The target is a double-stranded DNA-binding domain containing protein from Trichomonas vaginalis, or possibly one domain of it. Its binding site is largely helical, with hydrophobic side chains bordered by polar and charged ones.

Target sequence: MNSQQQQQKAQEEKAKQMEEQRKAMLDKILSTEAKERLGRISLVKPEKSRLVEDLCLQMAQQNNLGAQISDAQLMEILNKVSASEQTHEVKIKHHGKADEAWDDDDEGW

The starting design is a 77-residue minibinder: SPSPAERARRKRIRELKKLIVSYSKIIYVWTSFAKDPAAAGNSGAIQQNIRNYQNLVRQNSIELQQLKEELIRVKRQ

Modelled complex:
């Protein structure tokens, strides 16, 4: 019986639809200039770009505004993200200051 | 040599570390916005968002620690 394959297919299709919805929302909430800037960033630093997208979506949700995120607002978000990357260790108090020893075992199995 | 179960645990550990890092950066950014006087009207929503991500970090950190302890236990057998 292929019940697991059917569930797997449904989850993959749902995930694809959710990603398409995410892209449509970003297209709606970002100004043209902001979209162009984020597009350039995604080519070089896709993880940073993804984080910035998450923040933009959260900002649109919290403000309940119809106004788009301007390029200036995007640059402010980018600056704060960059600052978080430089001070990341200092801000994470709940799992303690993790040494590099926690990260060393991620490599090469 | 690592078993498939050990490989799955290490994969989940890497995923949890990435999630914790991402959520911690989100907390940092929203905390930074909370300091802006222009955000005074949104203070409650910003603080709730911060608390939500703090809870996610806490939950993922607990799972991460449990997986690390299980890997140590298996290696010491």
């Amino acid at each position: 019986m292929n019940s697991q394959q059917q569930q797997q297919k449904a989850q993959e299709e749902k995930a694809k639809q959710m990603e398409e919805q995410r892209k449509a929302m970003l297209d709606k909430i970002l100004s043209t200039e902001a979209k162009e800037r984020l597009g350039r960033i995604s080519l070089v630093k896709p993880e940073k770009s993804r984080l910035v997208e998450d923040l933009c979506l959260q900002m649109a949700q919290q403000n309940n505004l119809g106004a788009q995120i301007s390029d200036a607002q995007l640059m402010e978000i980018l600056n704060k993200v960059s600052a978080s990357e430089q001070t990341h260790e200092v801000k994470i108090k709940h799992h303690g200051k993790a040494d590099e020893a926690w990260d060393d075992d991620d490599e090469g199995w | 040599s690592p078993s498939p179960a050990e490989r799955a645990r290490r994969k989940r550990i890497r995923e949890l570390k990435k999630l914790i890092v991402s959520y911690s950066k989100i907390i940092y950014v929203w905390t930074s916005f909370a300091k802006d006087p222009a955000a005074a009207g949104n203070s409650g929503a910003i603080q709730q968002n911060i608390r939500n991500y703090q809870n996610l970090v806490r939950q993922n950190s607990i799972e991460l620690q449990q997986l690390k302890e299980e890997l140590i236990r298996v290696k010491r057998q």

All structures and outcomes here are computed, and none has been tested by experiment.

The binder's first helix lays Ile26, Val29, Trp30 and Phe33 against a target surface that includes Leu51, Leu55, Met59, Ile77 and Val81. Its second helix reaches target Gln58 and Gln62. Each mutant is built from the best design so far, called the working design.

## Mutant 1

E6D with R14N and F33L is predicted to reduce affinity sharply. Binder Phe33 normally rests against target Met59, Glu76, Ile77 and Lys80, whereas Glu6 and Arg14 contribute little contact. The mutant has no reliable placement on the target, perhaps because leucine cannot cover the same surface as the ring.

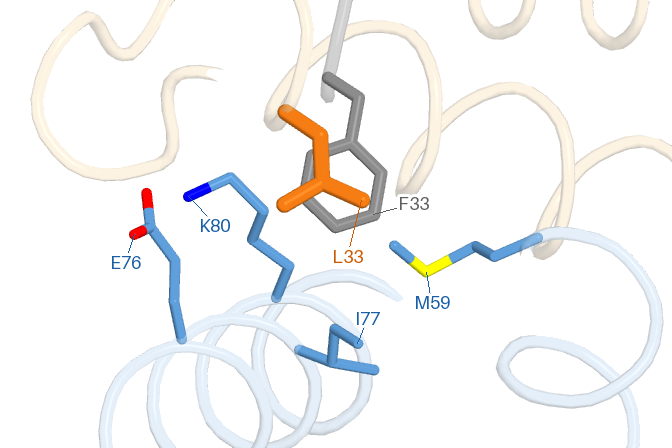
F33L beside target Met59, Glu76, Ile77 and Lys80, with the old side chain gray, the new one orange and target residues blue. In every panel, a dashed line is a polar contact in that particular model; the text follows the consensus of the predictions, so the two can differ.

## Mutant 2

Scored against the working design, S32R with Y53F and Q54Y is predicted to bind far worse. Binder Ser32 and Tyr53 hydrogen-bond to target Lys80 and Gln58, respectively, while Gln54 has no steady partner. Arginine brings positive charge near that lysine, and phenylalanine lacks tyrosine's hydroxyl. Either could explain why no convincing complex forms.

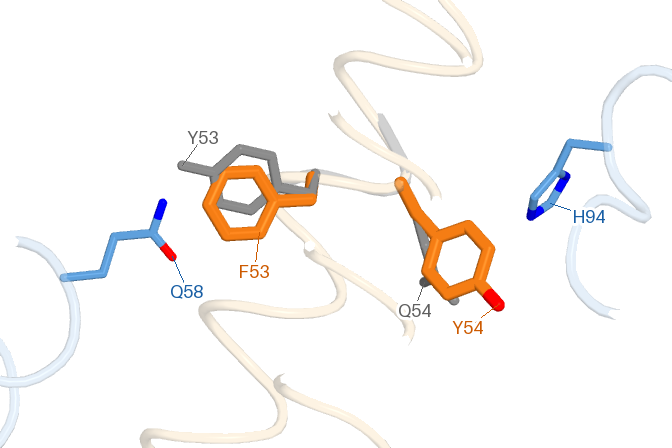
Y53F and Q54Y overlaid on the working design's pose, near target Gln58 and His94.

## Mutant 3

With K17N and W30S, predicted binding deteriorates greatly. Binder Lys17 only grazes target Trp102, but Trp30 lies across target Leu55, Gln58, Met59 and Gln62 and hydrogen-bonds to Gln58. Serine is too small to replace that surface, the likelier reason the binder finds no dependable position.

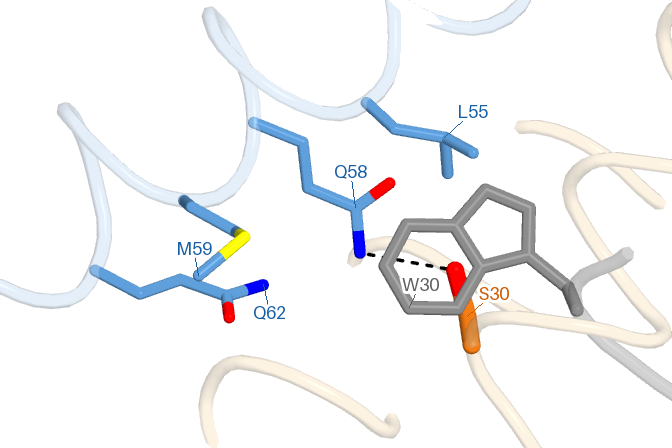
W30S beside target Leu55, Gln58, Met59 and Gln62.

## Mutant 4

W30N with K68I yields a binder expected to grip the target much less firmly. Its placement is again uncertain. Binder Lys68 has no steady contact, so suspicion falls on losing Trp30. Asparagine can hydrogen-bond, but it lacks the indole's reach and broad nonpolar face.

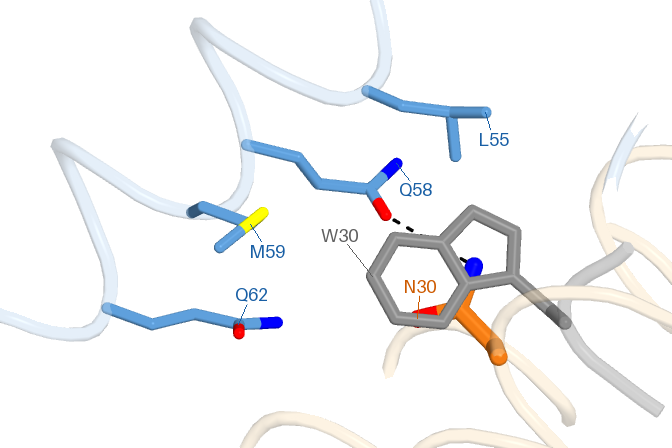
W30N beside target Leu55, Gln58, Met59 and Gln62.

## Mutant 5

R7G with Y53L is an affinity-reducing change in the prediction. Binder position 7 makes no steady contact before or after. Leu53 gives up both the packing and the hydrogen bond that tyrosine offers target Gln58, and a new contact between binder Lys25 and target His88 apparently does not compensate. Glycine may also weaken the first helix.

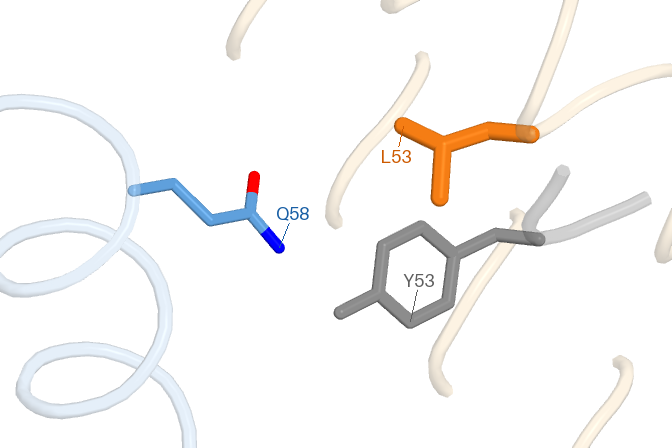
Y53L beside target Gln58.

## Mutant 6

The mutant carrying E6H, F33L and I46M is judged far worse in predicted binding. No trustworthy complex emerges. Binder Glu6 has no regular partner and Ile46 merely brushes target Gln62, so removal of the Phe33 ring is again the leading suspect.

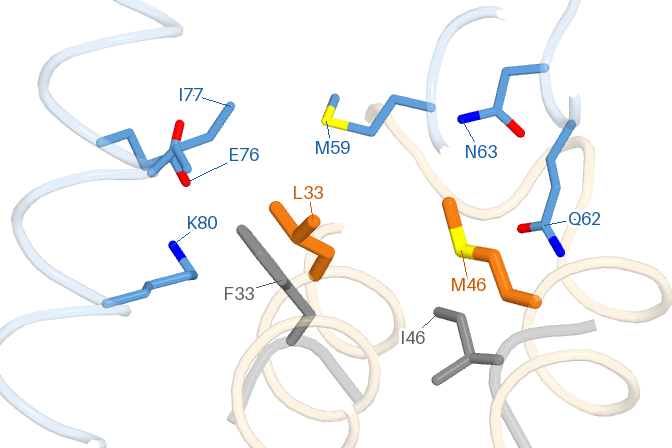
F33L and I46M near target Met59, Gln62, Asn63, Glu76, Ile77 and Lys80.

## Mutant 7

For E6M, R14N and V57H together, predicted binding holds roughly steady. Binder positions 6 and 57 remain without steady contacts, and Asn14 loses only a faint touch on target Asp106. Tolerance of R14N here strengthens the case against F33L in mutant 1. The starting sequence remains the working design.

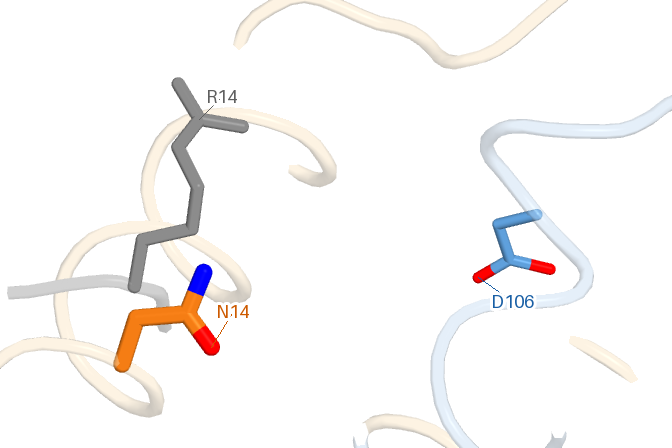
R14N near target Asp106.

## Mutant 8

K18R, I26A and A40K yield a binder predicted to grip the target much more firmly. Binder Arg18 forms a salt bridge with target Glu47, where lysine had no steady contact. Ala26 only skims target Leu51 and Leu55, against which isoleucine packed, and loop position 40 stays unengaged. Binder Ala45 also comes to rest on target Gln62.

The charge pair may help, and a smaller residue 26 may let the helices settle together, but these effects cannot be separated. All three mutations enter the working design.

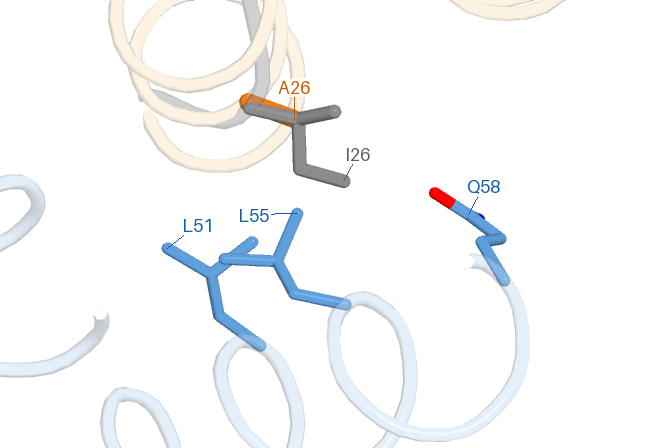
I26A beside target Leu51, Leu55 and Gln58.

## Mutant 9

A26L with F33L and K68A is predicted to lower affinity severely. The binder has no well-defined seat. Its Lys68 is not a steady contact, but Leu26 restores bulk beside target Leu51 and Leu55 while Leu33 removes the ring from target Met59 and Ile77. Because F33L accompanies earlier losses, this says little about Leu26 itself.

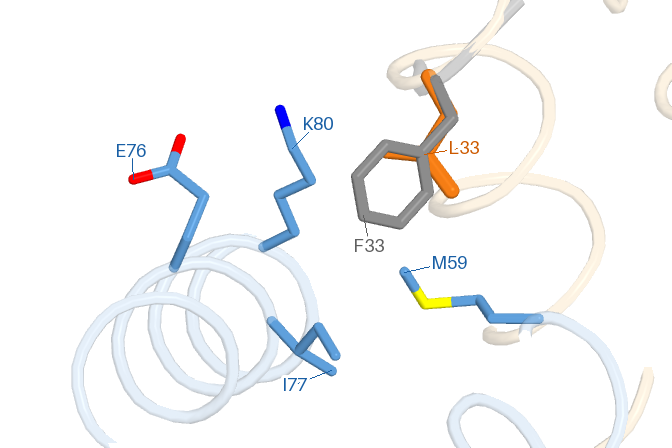
F33L beside target Met59, Glu76, Ile77 and Lys80.

## Mutant 10

Compared with the working design, S22H with V57I is predicted to bind better. Binder Ser22 hardly reaches target Leu51, whereas histidine packs against target Arg50 and Leu51 and hydrogen-bonds to Asp54. A polar ring suits this mixed surface and probably explains the gain, since position 57 still has no steady contact. Binder Lys25 meanwhile trades a salt bridge with target Glu85 for packing against His88. Both mutations are carried forward.

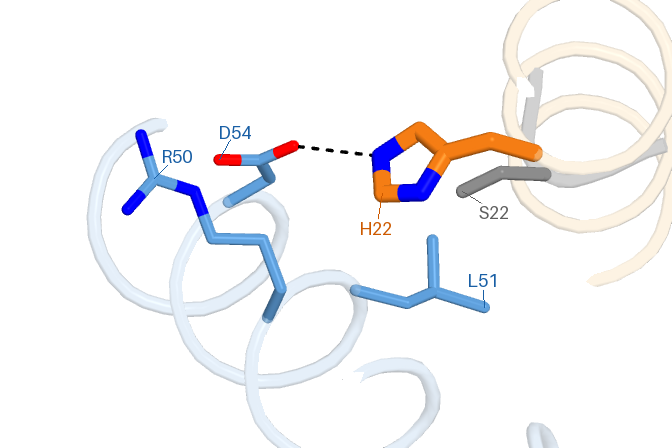
S22H beside target Arg50, Leu51 and Asp54.

## Mutant 11

With A26Y, N42D and K75Q, modelled binding deteriorates markedly. Binder Tyr26 makes more contact than alanine, packing against target Leu51, Asp54 and Leu55 and hydrogen-bonding to Asp54. However, binder His22 loses its own bond to Asp54 and its packing on target Arg50. Binder positions 42 and 75 stay marginal. The two rings appear to compete, so a new contact can come at a neighbor's expense.

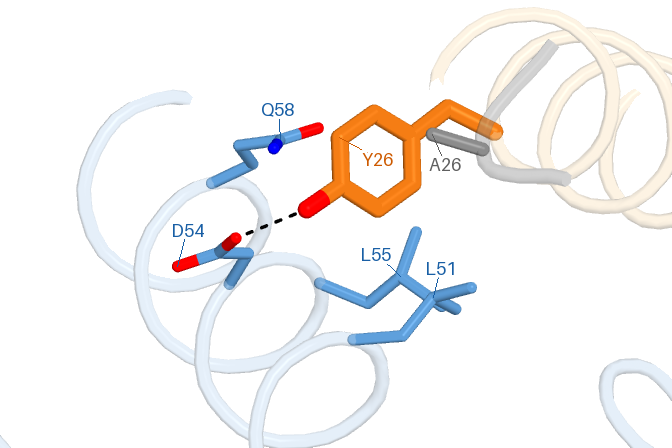
A26Y beside target Leu51, Asp54, Leu55 and Gln58.

## Mutant 12

K25E with S32I yields a binder expected to hold the target far less firmly. It cannot be positioned with confidence. Binder Lys25 lies along target Leu51, Ser84, Glu85 and His88, where glutamate could be repelled by Glu85. Isoleucine at binder position 32 also removes the hydroxyl that bonds to target Lys80. Either mutation could be responsible.

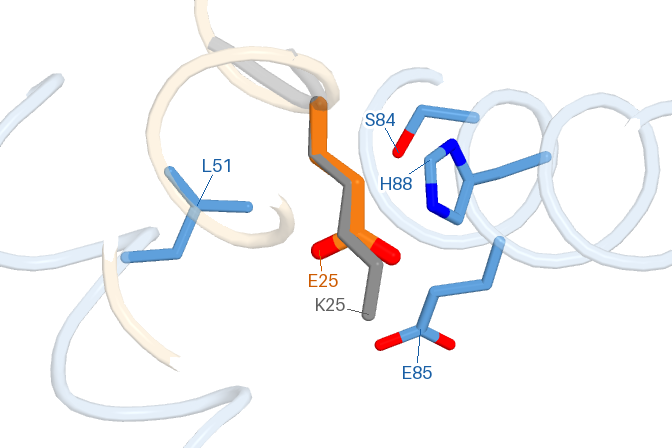
K25E overlaid on the working design's pose, near target Leu51, Ser84, Glu85 and His88.

## Mutant 13

R58Q with R76N is predicted to be about affinity-neutral. Neither position on the binder's second helix has a steady target contact before or after. A salt bridge appears between binder Lys17 and target Asp105 without evident benefit, and the working design is unchanged.

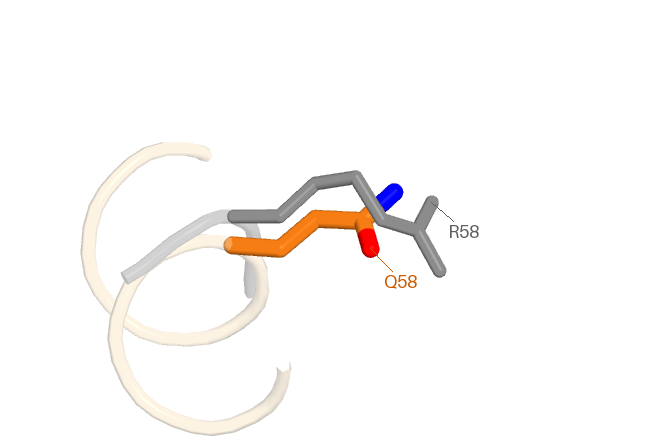
R58Q, with no target residue close enough to be drawn.

## Mutant 14

K17Q with A45M is judged roughly equivalent to the working design in predicted binding. Binder position 17 remains peripheral, and Met45 packs on target Gln62 as alanine does. Binder Asn49 gains hydrogen bonds to target Gln58 and Gln62, and binder Leu71 meets target Trp102, but binder Trp30 loses its packing on Gln62. These shifts may cancel, and neither mutation is kept.

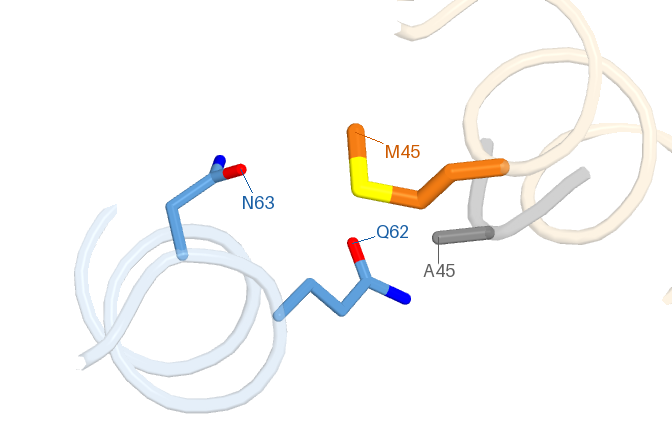
A45M beside target Gln62 and Asn63.

## Mutant 15

For K17N with V29L, predicted binding falls steeply. No reliable arrangement is found. Binder Val29 nestles among target Leu55, Lys80 and Val81, where the longer leucine may not fit. Binder Lys17 only brushes target Asp103, although asparagine, which favors helices less than the tolerated glutamine, could contribute.

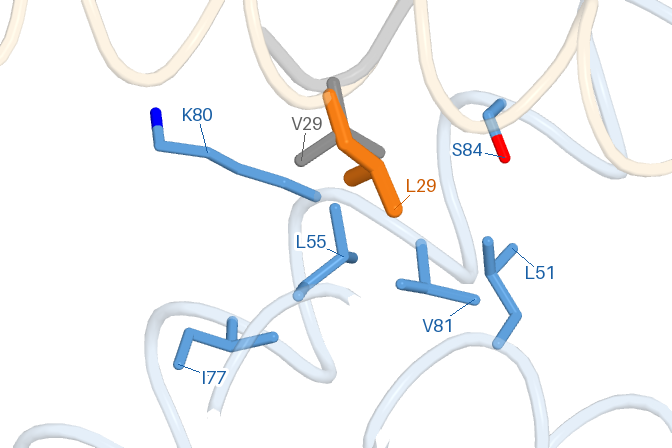
V29L overlaid on the working design's pose, near target Leu51, Leu55, Ile77, Lys80, Val81 and Ser84.

## Mutant 16

V29W with Q65G yields a binder predicted to grip much more weakly. Its position is likewise unresolved. Tryptophan probably overfills the space between target Leu55 and Val81, consistent with the leucine result. Binder Gln65 has no steady partner, though glycine there could destabilize the second helix.

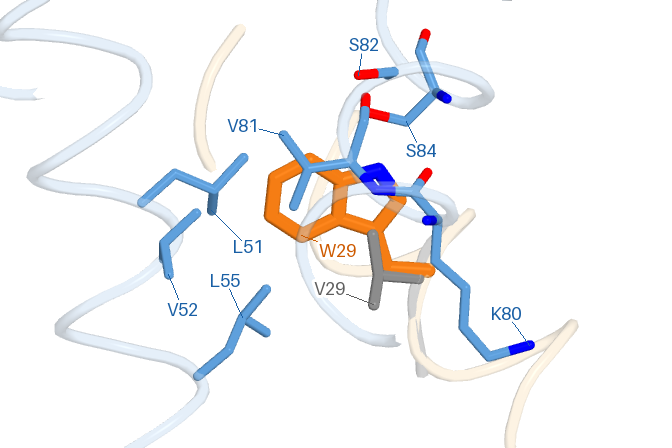
V29W overlaid on the working design's pose, near target Leu51, Val52, Leu55, Lys80, Val81 and Ser84.

## Mutant 17

A26S with F33M is predicted to be a strongly affinity-reducing change. The complex again lacks a dependable geometry. Serine adds polarity beside target Leu51, while flexible methionine replaces the flat ring against target Met59 and Ile77. As with leucine, hydrophobicity alone may not suffice at binder position 33.

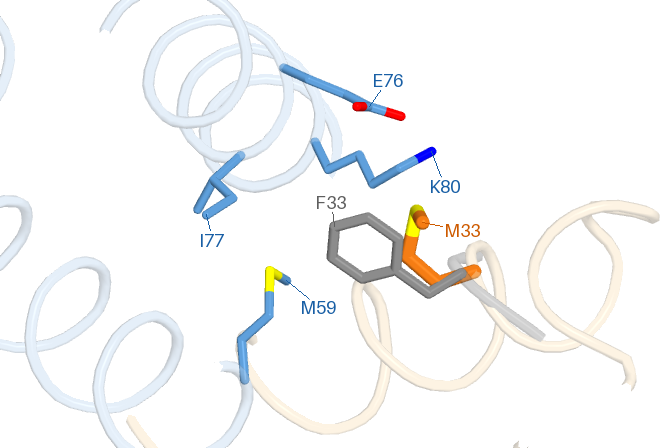
F33M overlaid on the working design's pose, near target Met59, Glu76, Ile77 and Lys80.

## What the target asks of a binder

The best design is mutant 10, which carries K18R, S22H, I26A, A40K and V57I. It has a confidently modelled interface and is predicted to bind far better than the starting design.

Final sequence: SPSPAERARRKRIRELKRLIVHYSKAIYVWTSFAKDPAAKGNSGAIQQNIRNYQNLIRQNSIELQQLKEELIRVKRQ

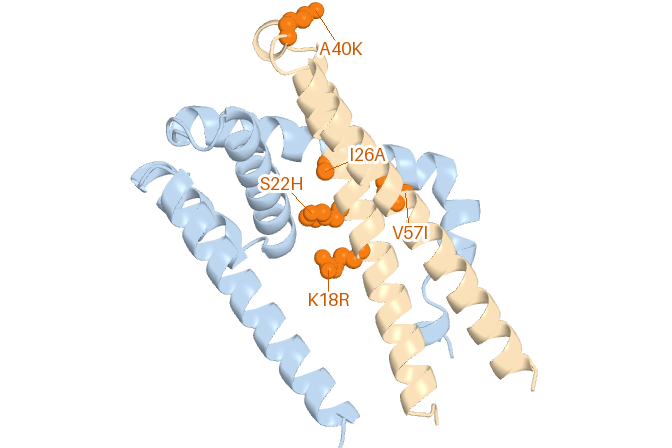
The final complex, with the target pale blue, the binder pale orange and side chains that differ from the start as orange spheres.

The predictions favor a first helix with a compact Val29 against target Leu55 and Val81, and large aromatics, Trp30 and Phe33, against target Leu55, Met59 and Ile77. Around this core they favor polar partners: binder His22 for target Asp54, Lys25 near target Glu85, Ser32 for target Lys80 and, on the second helix, Tyr53 for target Gln58. A small residue at binder position 26 appears to leave room for His22. Binder Arg18 may help, although its salt bridge to target Glu47 is not a steady feature of the final model.

The predictions disfavor shrinking or replacing the core aromatics, enlarging Val29, crowding His22, reversing the charge of Lys25 and removing the hydroxyls of Ser32 or Tyr53. Binder positions 6, 14, 57, 58 and 76 look more forgiving. Since every mutant combines mutations, these preferences remain inferences, best supported where different mutants point to the same position.